# Antibody variants against Cytophagales thymidylate synthase

The target is thymidylate synthase from Cytophagales, possibly a single domain of it.

Target sequence (residues cited without a prefix): MSTKYKLSDQQVSTSFSEESVILNHTKGTYYNLNEVGTLIWNVLQKQEADAPFLAEKVAEEYDVSAHECLPDIQSVLDDLVNEQLVEKIQ

Starting antibody Fv (heavy chain H:, light chain L:, each numbered sequentially): VH: QVQLVQSGAEVKKPGASVKVSCKAFGYTLNIYYIHWVRQAPGQGLEWVGWIDFYSGNTKYAQKFQGRVTMTRDTSISTAYMELSRLRSDDTAVYYCAREPLLSLFAKLLVWGQGTMVTVSS VL: DIQMTQSPSSVSASVGDRVTIACRASQDISNFLNWYQQRPGKAPQLLIYAASRLESGVPSRFSGSGSGTDFTLTINSLQPEDFATYYCQQNFDSSWTFGGGTKLEIK

Predicted complex (target, then binder):
């Protein structure tokens, strides 16, 4: 059973065009997401998801292999957790 | 490791065009931007633009609109920057740099070695 | 385009000094600002992103601060290897721009 992720309550975000801006209001740090990061973020705004599910969403949009994306997706999720923007669900 | 290798130095006359290549190694996905940044001798960094390697969409700095064209060939992982109607003040080192789109942070970590373009009569 | 203005254009300092470099944006760019170091003859290297975040492997003597229009890069306890030119760069919009650079010379 793979780890699922959800948005932290320590952030607020807004999207414009194909980009997003996130504020970690605990740290006071802003983050800018490109269109791929925004795609991942938008999925997590609507539902909890694991890395394989997010990799499939990226692969569908960009016509690439989900298997090849998976390590990079995991790395993005790890960074988001480390920045307290996303939480693991145990 | 991701590496960017650029084409060799060019000497051009005013009015000509130059096309610089930038080949990516060590990354299997086509989901990144290639940025082009130039530096005239003894001068600062100047952003020229980017190309989305997957879609081919581009954004150019206003100064270069109408003179620059960025393209890519996904089959050989290579991006190109072509600058036309060259003049002597286009003499510079031209860098490519990669922004991976599967990344939390917008930043340029991987840079090519630079390509010297000299425009002289 | 968003204009980025750096000051000073050059600074001389001694090893151990604290040096501050300023960068001003022509409009509010929040914290969408990077700092790069360029040693002579080399490609630039990222130091700071998101105004204040150190890139992995960058010494803790480097720090970035600011938000909105006014940003600073600070080097505490200057070392001989910090002899370089420093550039700020905004990524608030898709039209990225660099500051004019600040050359740091070690006395």

Every structure and every effect on binding described here is computed by a predictive model, not measured.

## Step 1

H:Ile31 rests against Tyr62 and Val64, while L:Asn31 just grazes Thr29. What happens when H:I31L and L:N31Y are made together?

Prediction: Binding is improved, and this variant becomes the template, the design on which further replacements are made. H:Leu31 keeps the Tyr62 contact. L:Tyr31 lies against the target's Thr29 and Tyr31 and hydrogen-bonds to the Tyr30 backbone. An aromatic ring plausibly suits this strand, but neither replacement can be credited alone.

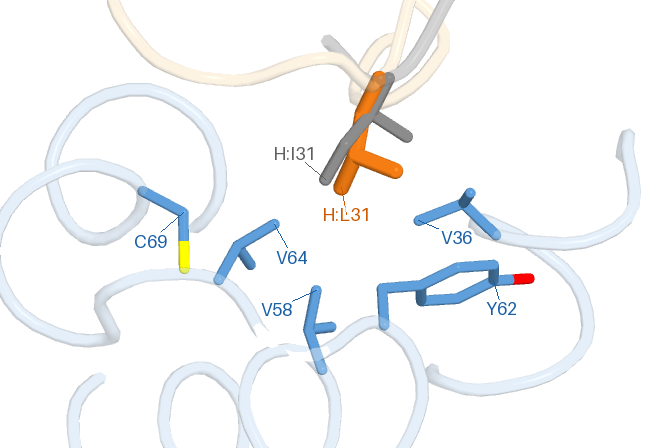
H:I31L near Val36, Val58, Tyr62 and Val64, with the old side chain gray, the new one orange and target residues blue. The close-ups each come from a single predicted structure, whose polar contacts are dashed; some don't hold up in repeat predictions, and the text doesn't count them.

## Step 2

H:Leu102 sits against Val36, Cys69 and Asp72. With an acid so close, how does H:L102R fare?

Prediction: The variant ranks lower, so leucine stays. Arginine only brushes Val76, and the antibody shifts, gaining hydrogen bonds to the Glu61 and Tyr62 backbones but losing those to Glu68 and Asp72. A long, charged side chain probably fits poorly in this partly hydrophobic site.

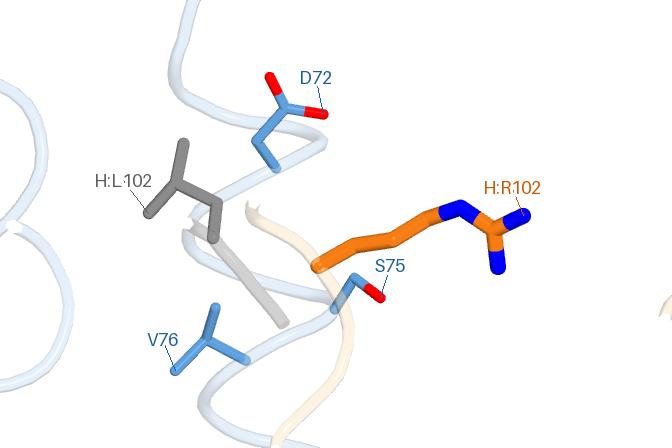
H:L102R near Asp72, Ser75 and Val76, with the old binder laid onto the new pose.

## Step 3

H:Tyr54 leans on Tyr62, and H:Phe105 meets Tyr31, Asp79 and Glu83. What follows from two aromatic replacements, H:Y54W and H:F105Y?

Prediction: The pair is expected to reduce affinity and is set aside. Tryptophan adds a hydrogen bond to the Tyr62 backbone. H:Tyr105 adds one to Glu83 but leaves the target's Tyr31, which L:Phe32 now contacts more closely. The new bonds may not repay the cost of stripping water from polar groups, though either replacement could be responsible.

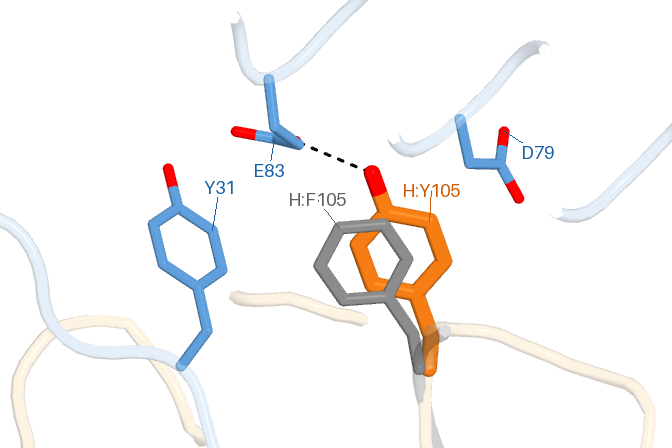
H:F105Y beside Tyr31, Asp79 and Glu83.

## Step 4

Consider H:Phe105 again, lying against Tyr31, Asp79 and Glu83. What does H:F105P do by itself?

Prediction: It ranks far lower, and the template stands. The model finds no reliable placement for the antibody, so there are no new contacts to interpret. Proline removes the aromatic ring and restricts the backbone, and either could upset this CDR-H3 loop.

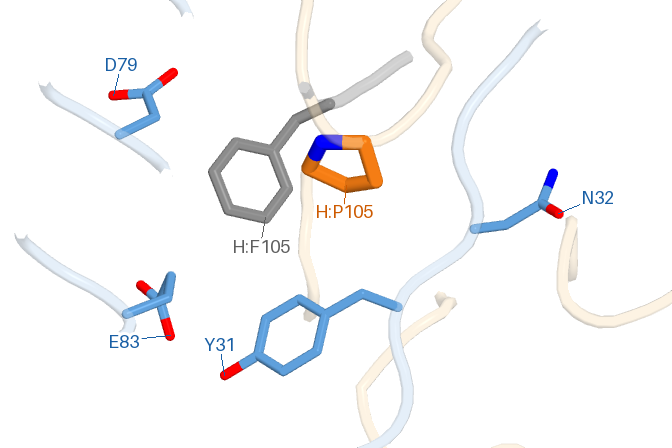
H:F105P with Tyr31, Asn32, Asp79 and Glu83.

## Step 5

H:Leu31 touches Tyr62. How does a smaller, more polar residue compare, as in H:L31T?

Prediction: Binding is reduced, so leucine is retained. Threonine still touches Tyr62, but H:Leu29 trades Glu68 and Cys69 for Tyr62, and contacts appear elsewhere with Asp79 and Leu85. Leucine's larger nonpolar surface may seat CDR-H1 better.

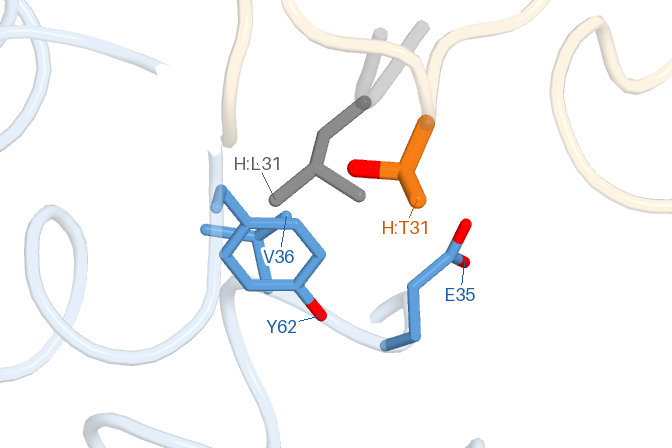
H:L31T near Glu35, Val36 and Tyr62, with the old binder laid onto the new pose.

## Step 6

H:Leu29 contacts Val64, Glu68 and Cys69, while the framework residue L:Tyr49 hardly reaches Asp79. What would you expect from H:L29W with L:Y49R?

Prediction: The combination is strongly damaging, and neither is kept. Arginine forms a salt bridge with Asp79, and tryptophan lies against Val64, Cys69 and Asp72. The indole may be too bulky here, but the contacts do not reveal which replacement causes the drop.

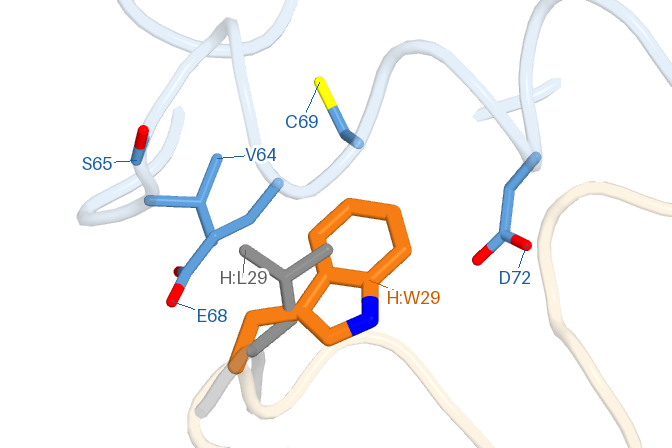
H:L29W among Val64, Glu68, Cys69 and Asp72.

## Step 7

Now L:Y49R is paired with H:L102Q. The tyrosine skims Asp79, and the leucine meets Val36, Cys69 and Asp72. Where does this pair rank?

Prediction: It ranks lower than the template, which remains in place. The Asp79 salt bridge forms again, glutamine contacts Leu33 instead, and CDR-H1 loses its hydrogen bonds to Glu68 and Asp72. The same losses occur in step 2, suggesting that polarity at H:102 unsettles the interface, although L:Arg49 may also contribute.

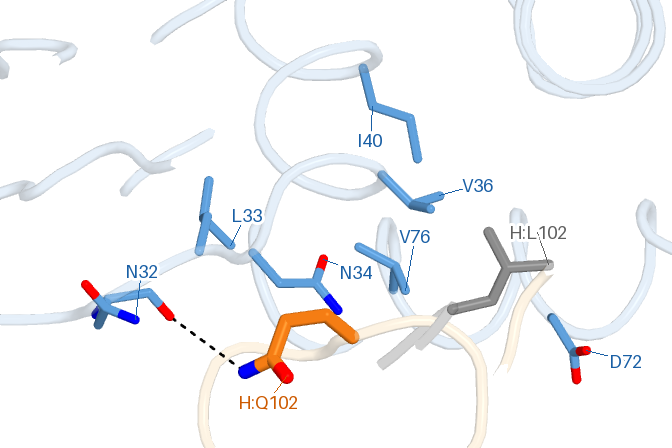
H:L102Q with Leu33, Val36, Asp72 and Val76.

## Step 8

L:Arg53 forms a salt bridge with Glu83 but also lies near the positively charged Lys27. Which way does L:R53L tip the balance?

Prediction: This replacement is expected to reduce affinity, so arginine stays. Leucine makes only glancing contact with Glu83. The salt bridge appears to be worth more than relief from the nearby like charge.

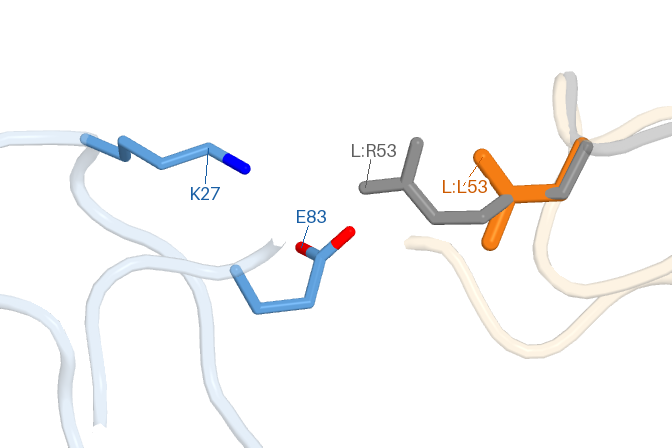
L:R53L near Lys27 and Glu83.

## Step 9

L:Phe32 lightly touches Tyr30, Tyr31 and Asn32 on the target. What comes of L:F32L?

Prediction: Binding is essentially unchanged, and the template keeps phenylalanine. Leucine has no consistent target contact, and H:Leu101 loses its packing against Asn34. The ring's light contacts probably contribute little.

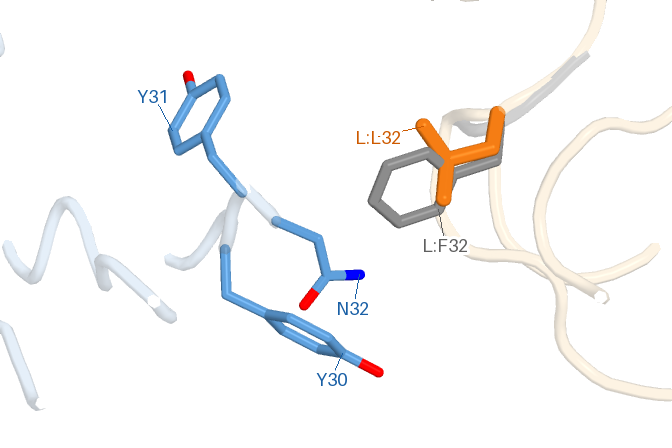
L:F32L beside Tyr30, Tyr31 and Asn32.

## Step 10

H:Tyr54 rests on Tyr62. What if H:Y54V puts a short, branched side chain there?

Prediction: The replacement is tolerated, ranking about level, and is not carried forward. Valine also rests on Tyr62, so a modest nonpolar contact seems sufficient.

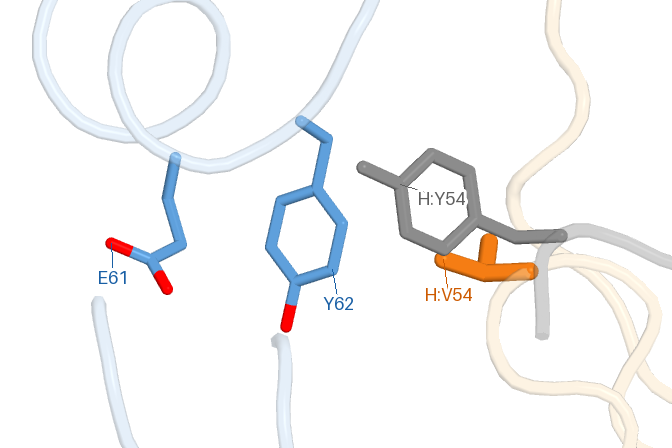
H:Y54V next to Glu61 and Tyr62.

## Step 11

H:Thr28 hydrogen-bonds to Glu68. How does exchanging one small polar residue for another, H:T28N, turn out?

Prediction: It is expected to enhance affinity and joins the template. Asparagine only brushes Asp63 and Val64, but H:Asn30 gains a hydrogen bond to the Tyr62 backbone, and H:Leu31 reaches Val36 and Val58. Meanwhile H:Tyr27 gives up its bond to Asp72, and H:Leu29 leaves Val64 and Glu68. The benefit likely comes from a reseating of the whole CDR-H1 loop.

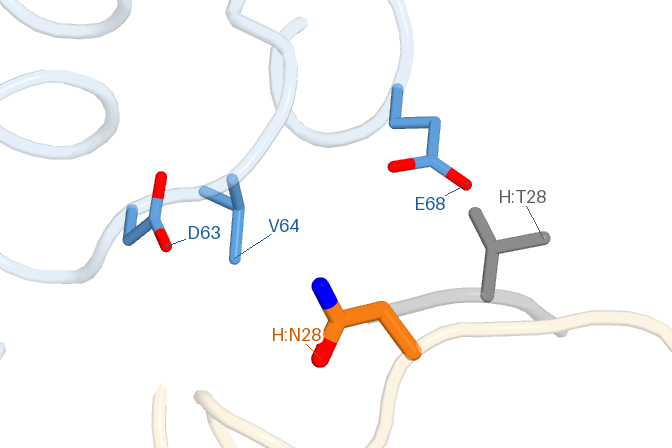
H:T28N near Asp63, Val64 and Glu68.

## Step 12

H:Pro100, in CDR-H3, makes no lasting contact with the target. What is the effect of H:P100N?

Prediction: The variant ranks higher and becomes the template. Asparagine hydrogen-bonds to Asp72, and H:Asn30 settles against Val64. The amide plausibly gives Asp72 a partner in place of H:Tyr27, and freeing the backbone from proline may also help.

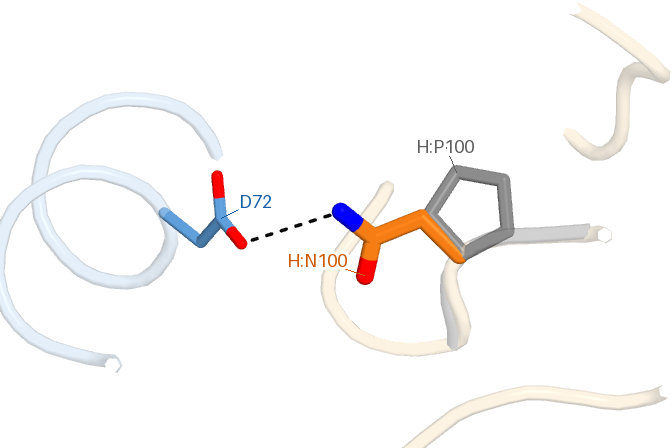
H:P100N with Asp72.

## Step 13

H:Leu104 nestles among Tyr31, Asp79, Leu80 and Glu83. How does this site respond to the larger side chain of H:L104W?

Prediction: Binding is sharply reduced, and leucine stays. Tryptophan exchanges Glu83 for Ile22, Leu33 and Leu85. Elsewhere H:Leu102 gains Cys69 and L:Arg53 pairs with Asp79, while H:Tyr33 loses its hydrogen bond to Glu35. These contacts do not readily explain so large a drop, though a rigid ring may strain the fit.

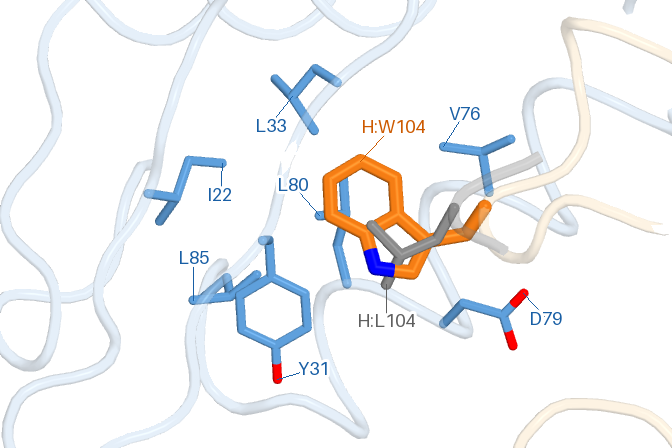
H:L104W among Ile22, Tyr31, Leu33, Asp79, Leu80 and Leu85.

## Step 14

Take the same H:Leu104, against Tyr31, Asp79, Leu80 and Glu83. What about a smaller, polar ring, through H:L104H?

Prediction: This is also severely damaging, and the template holds. Histidine contacts Tyr31, Leu33, Asp79 and Leu80, and H:Leu102 again gains Cys69. Both rings lose Glu83 and fare badly despite their different sizes, suggesting that the site prefers leucine's aliphatic shape.

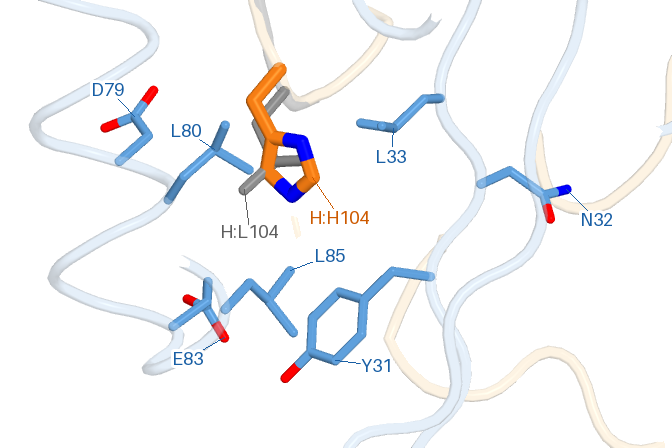
H:L104H with Tyr31, Leu33, Asp79, Leu80 and Glu83.

## Step 15

H:Leu102 now touches Val36, Asp72 and Ile73, and H:Phe105 lies on Tyr31 and Glu83. What results from H:L102I together with H:F105G?

Prediction: The pair ranks far lower and is not adopted. Isoleucine keeps leucine's partners and adds Val76, while glycine offers only a backbone-to-backbone hydrogen bond with Asn32. Given step 4, losing the phenyl ring is the likelier cause, though the two effects are not separated.

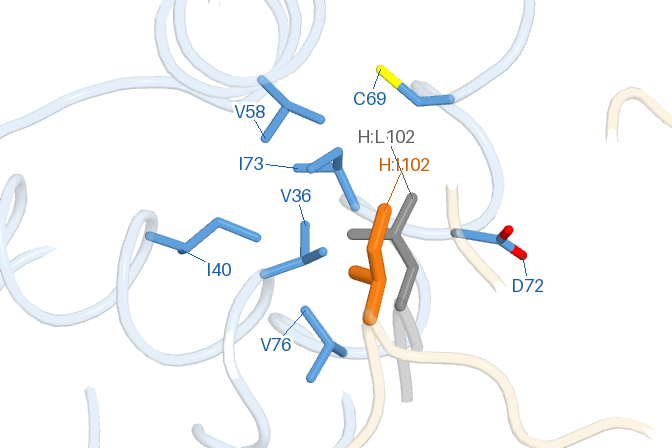
H:L102I near Val36, Asp72, Ile73 and Val76.

## The resulting design

The best design is the template from step 12, which carries H:T28N, H:I31L, H:P100N and L:N31Y. It ranks far higher than the start in predicted binding, and its interface is modelled with confidence.

Final sequence: VH: QVQLVQSGAEVKKPGASVKVSCKAFGYNLNLYYIHWVRQAPGQGLEWVGWIDFYSGNTKYAQKFQGRVTMTRDTSISTAYMELSRLRSDDTAVYYCARENLLSLFAKLLVWGQGTMVTVSS VL: DIQMTQSPSSVSASVGDRVTIACRASQDISYFLNWYQQRPGKAPQLLIYAASRLESGVPSRFSGSGSGTDFTLTINSLQPEDFATYYCQQNFDSSWTFGGGTKLEIK

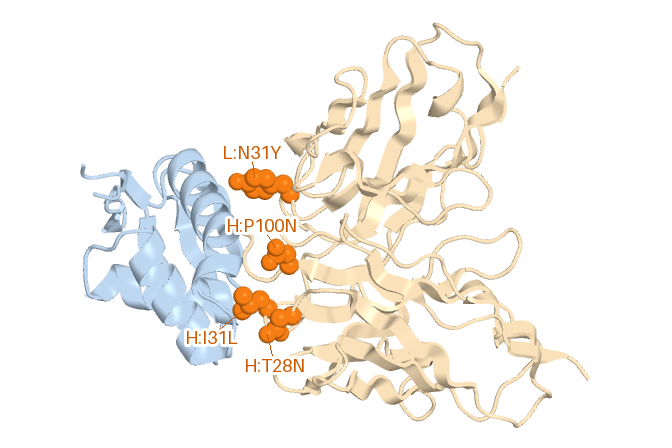
The whole final complex, with the target pale blue, the binder pale orange and side chains that differ from the start as orange spheres.

## What does this target want from a binder?

The predictions favor a hydrophobic CDR-H3 at the heart of the interface: leucine at H:102 against Val36 and Ile73, leucine at H:104 against Tyr31 and Leu80, and phenylalanine at H:105 against Tyr31 and Glu83. In CDR-H1, they prefer leucine to threonine at H:31, which ends up against Val36, Val58, Tyr62 and Val64.

Around these residues they favor well-placed polar groups: H:Asn100 bonded to Asp72, L:Arg53 paired with Glu83, and H:Asn28, which in the final model bonds to the Asp63 backbone. H:Tyr33 and the H:Leu101 backbone also form hydrogen bonds, to Glu35 and Asn34 respectively, but neither position is varied, and the separate value of L:Tyr31 remains uncertain. H:54 and L:32 each accept a smaller nonpolar residue.

The predictions disfavor charge, and probably polarity, at H:102, rings at H:104, loss of the ring at H:105, and removal of the Glu83 salt bridge. They also caution against judging a replacement by its added contacts, since several variants gain a hydrogen bond or salt bridge and still rank lower.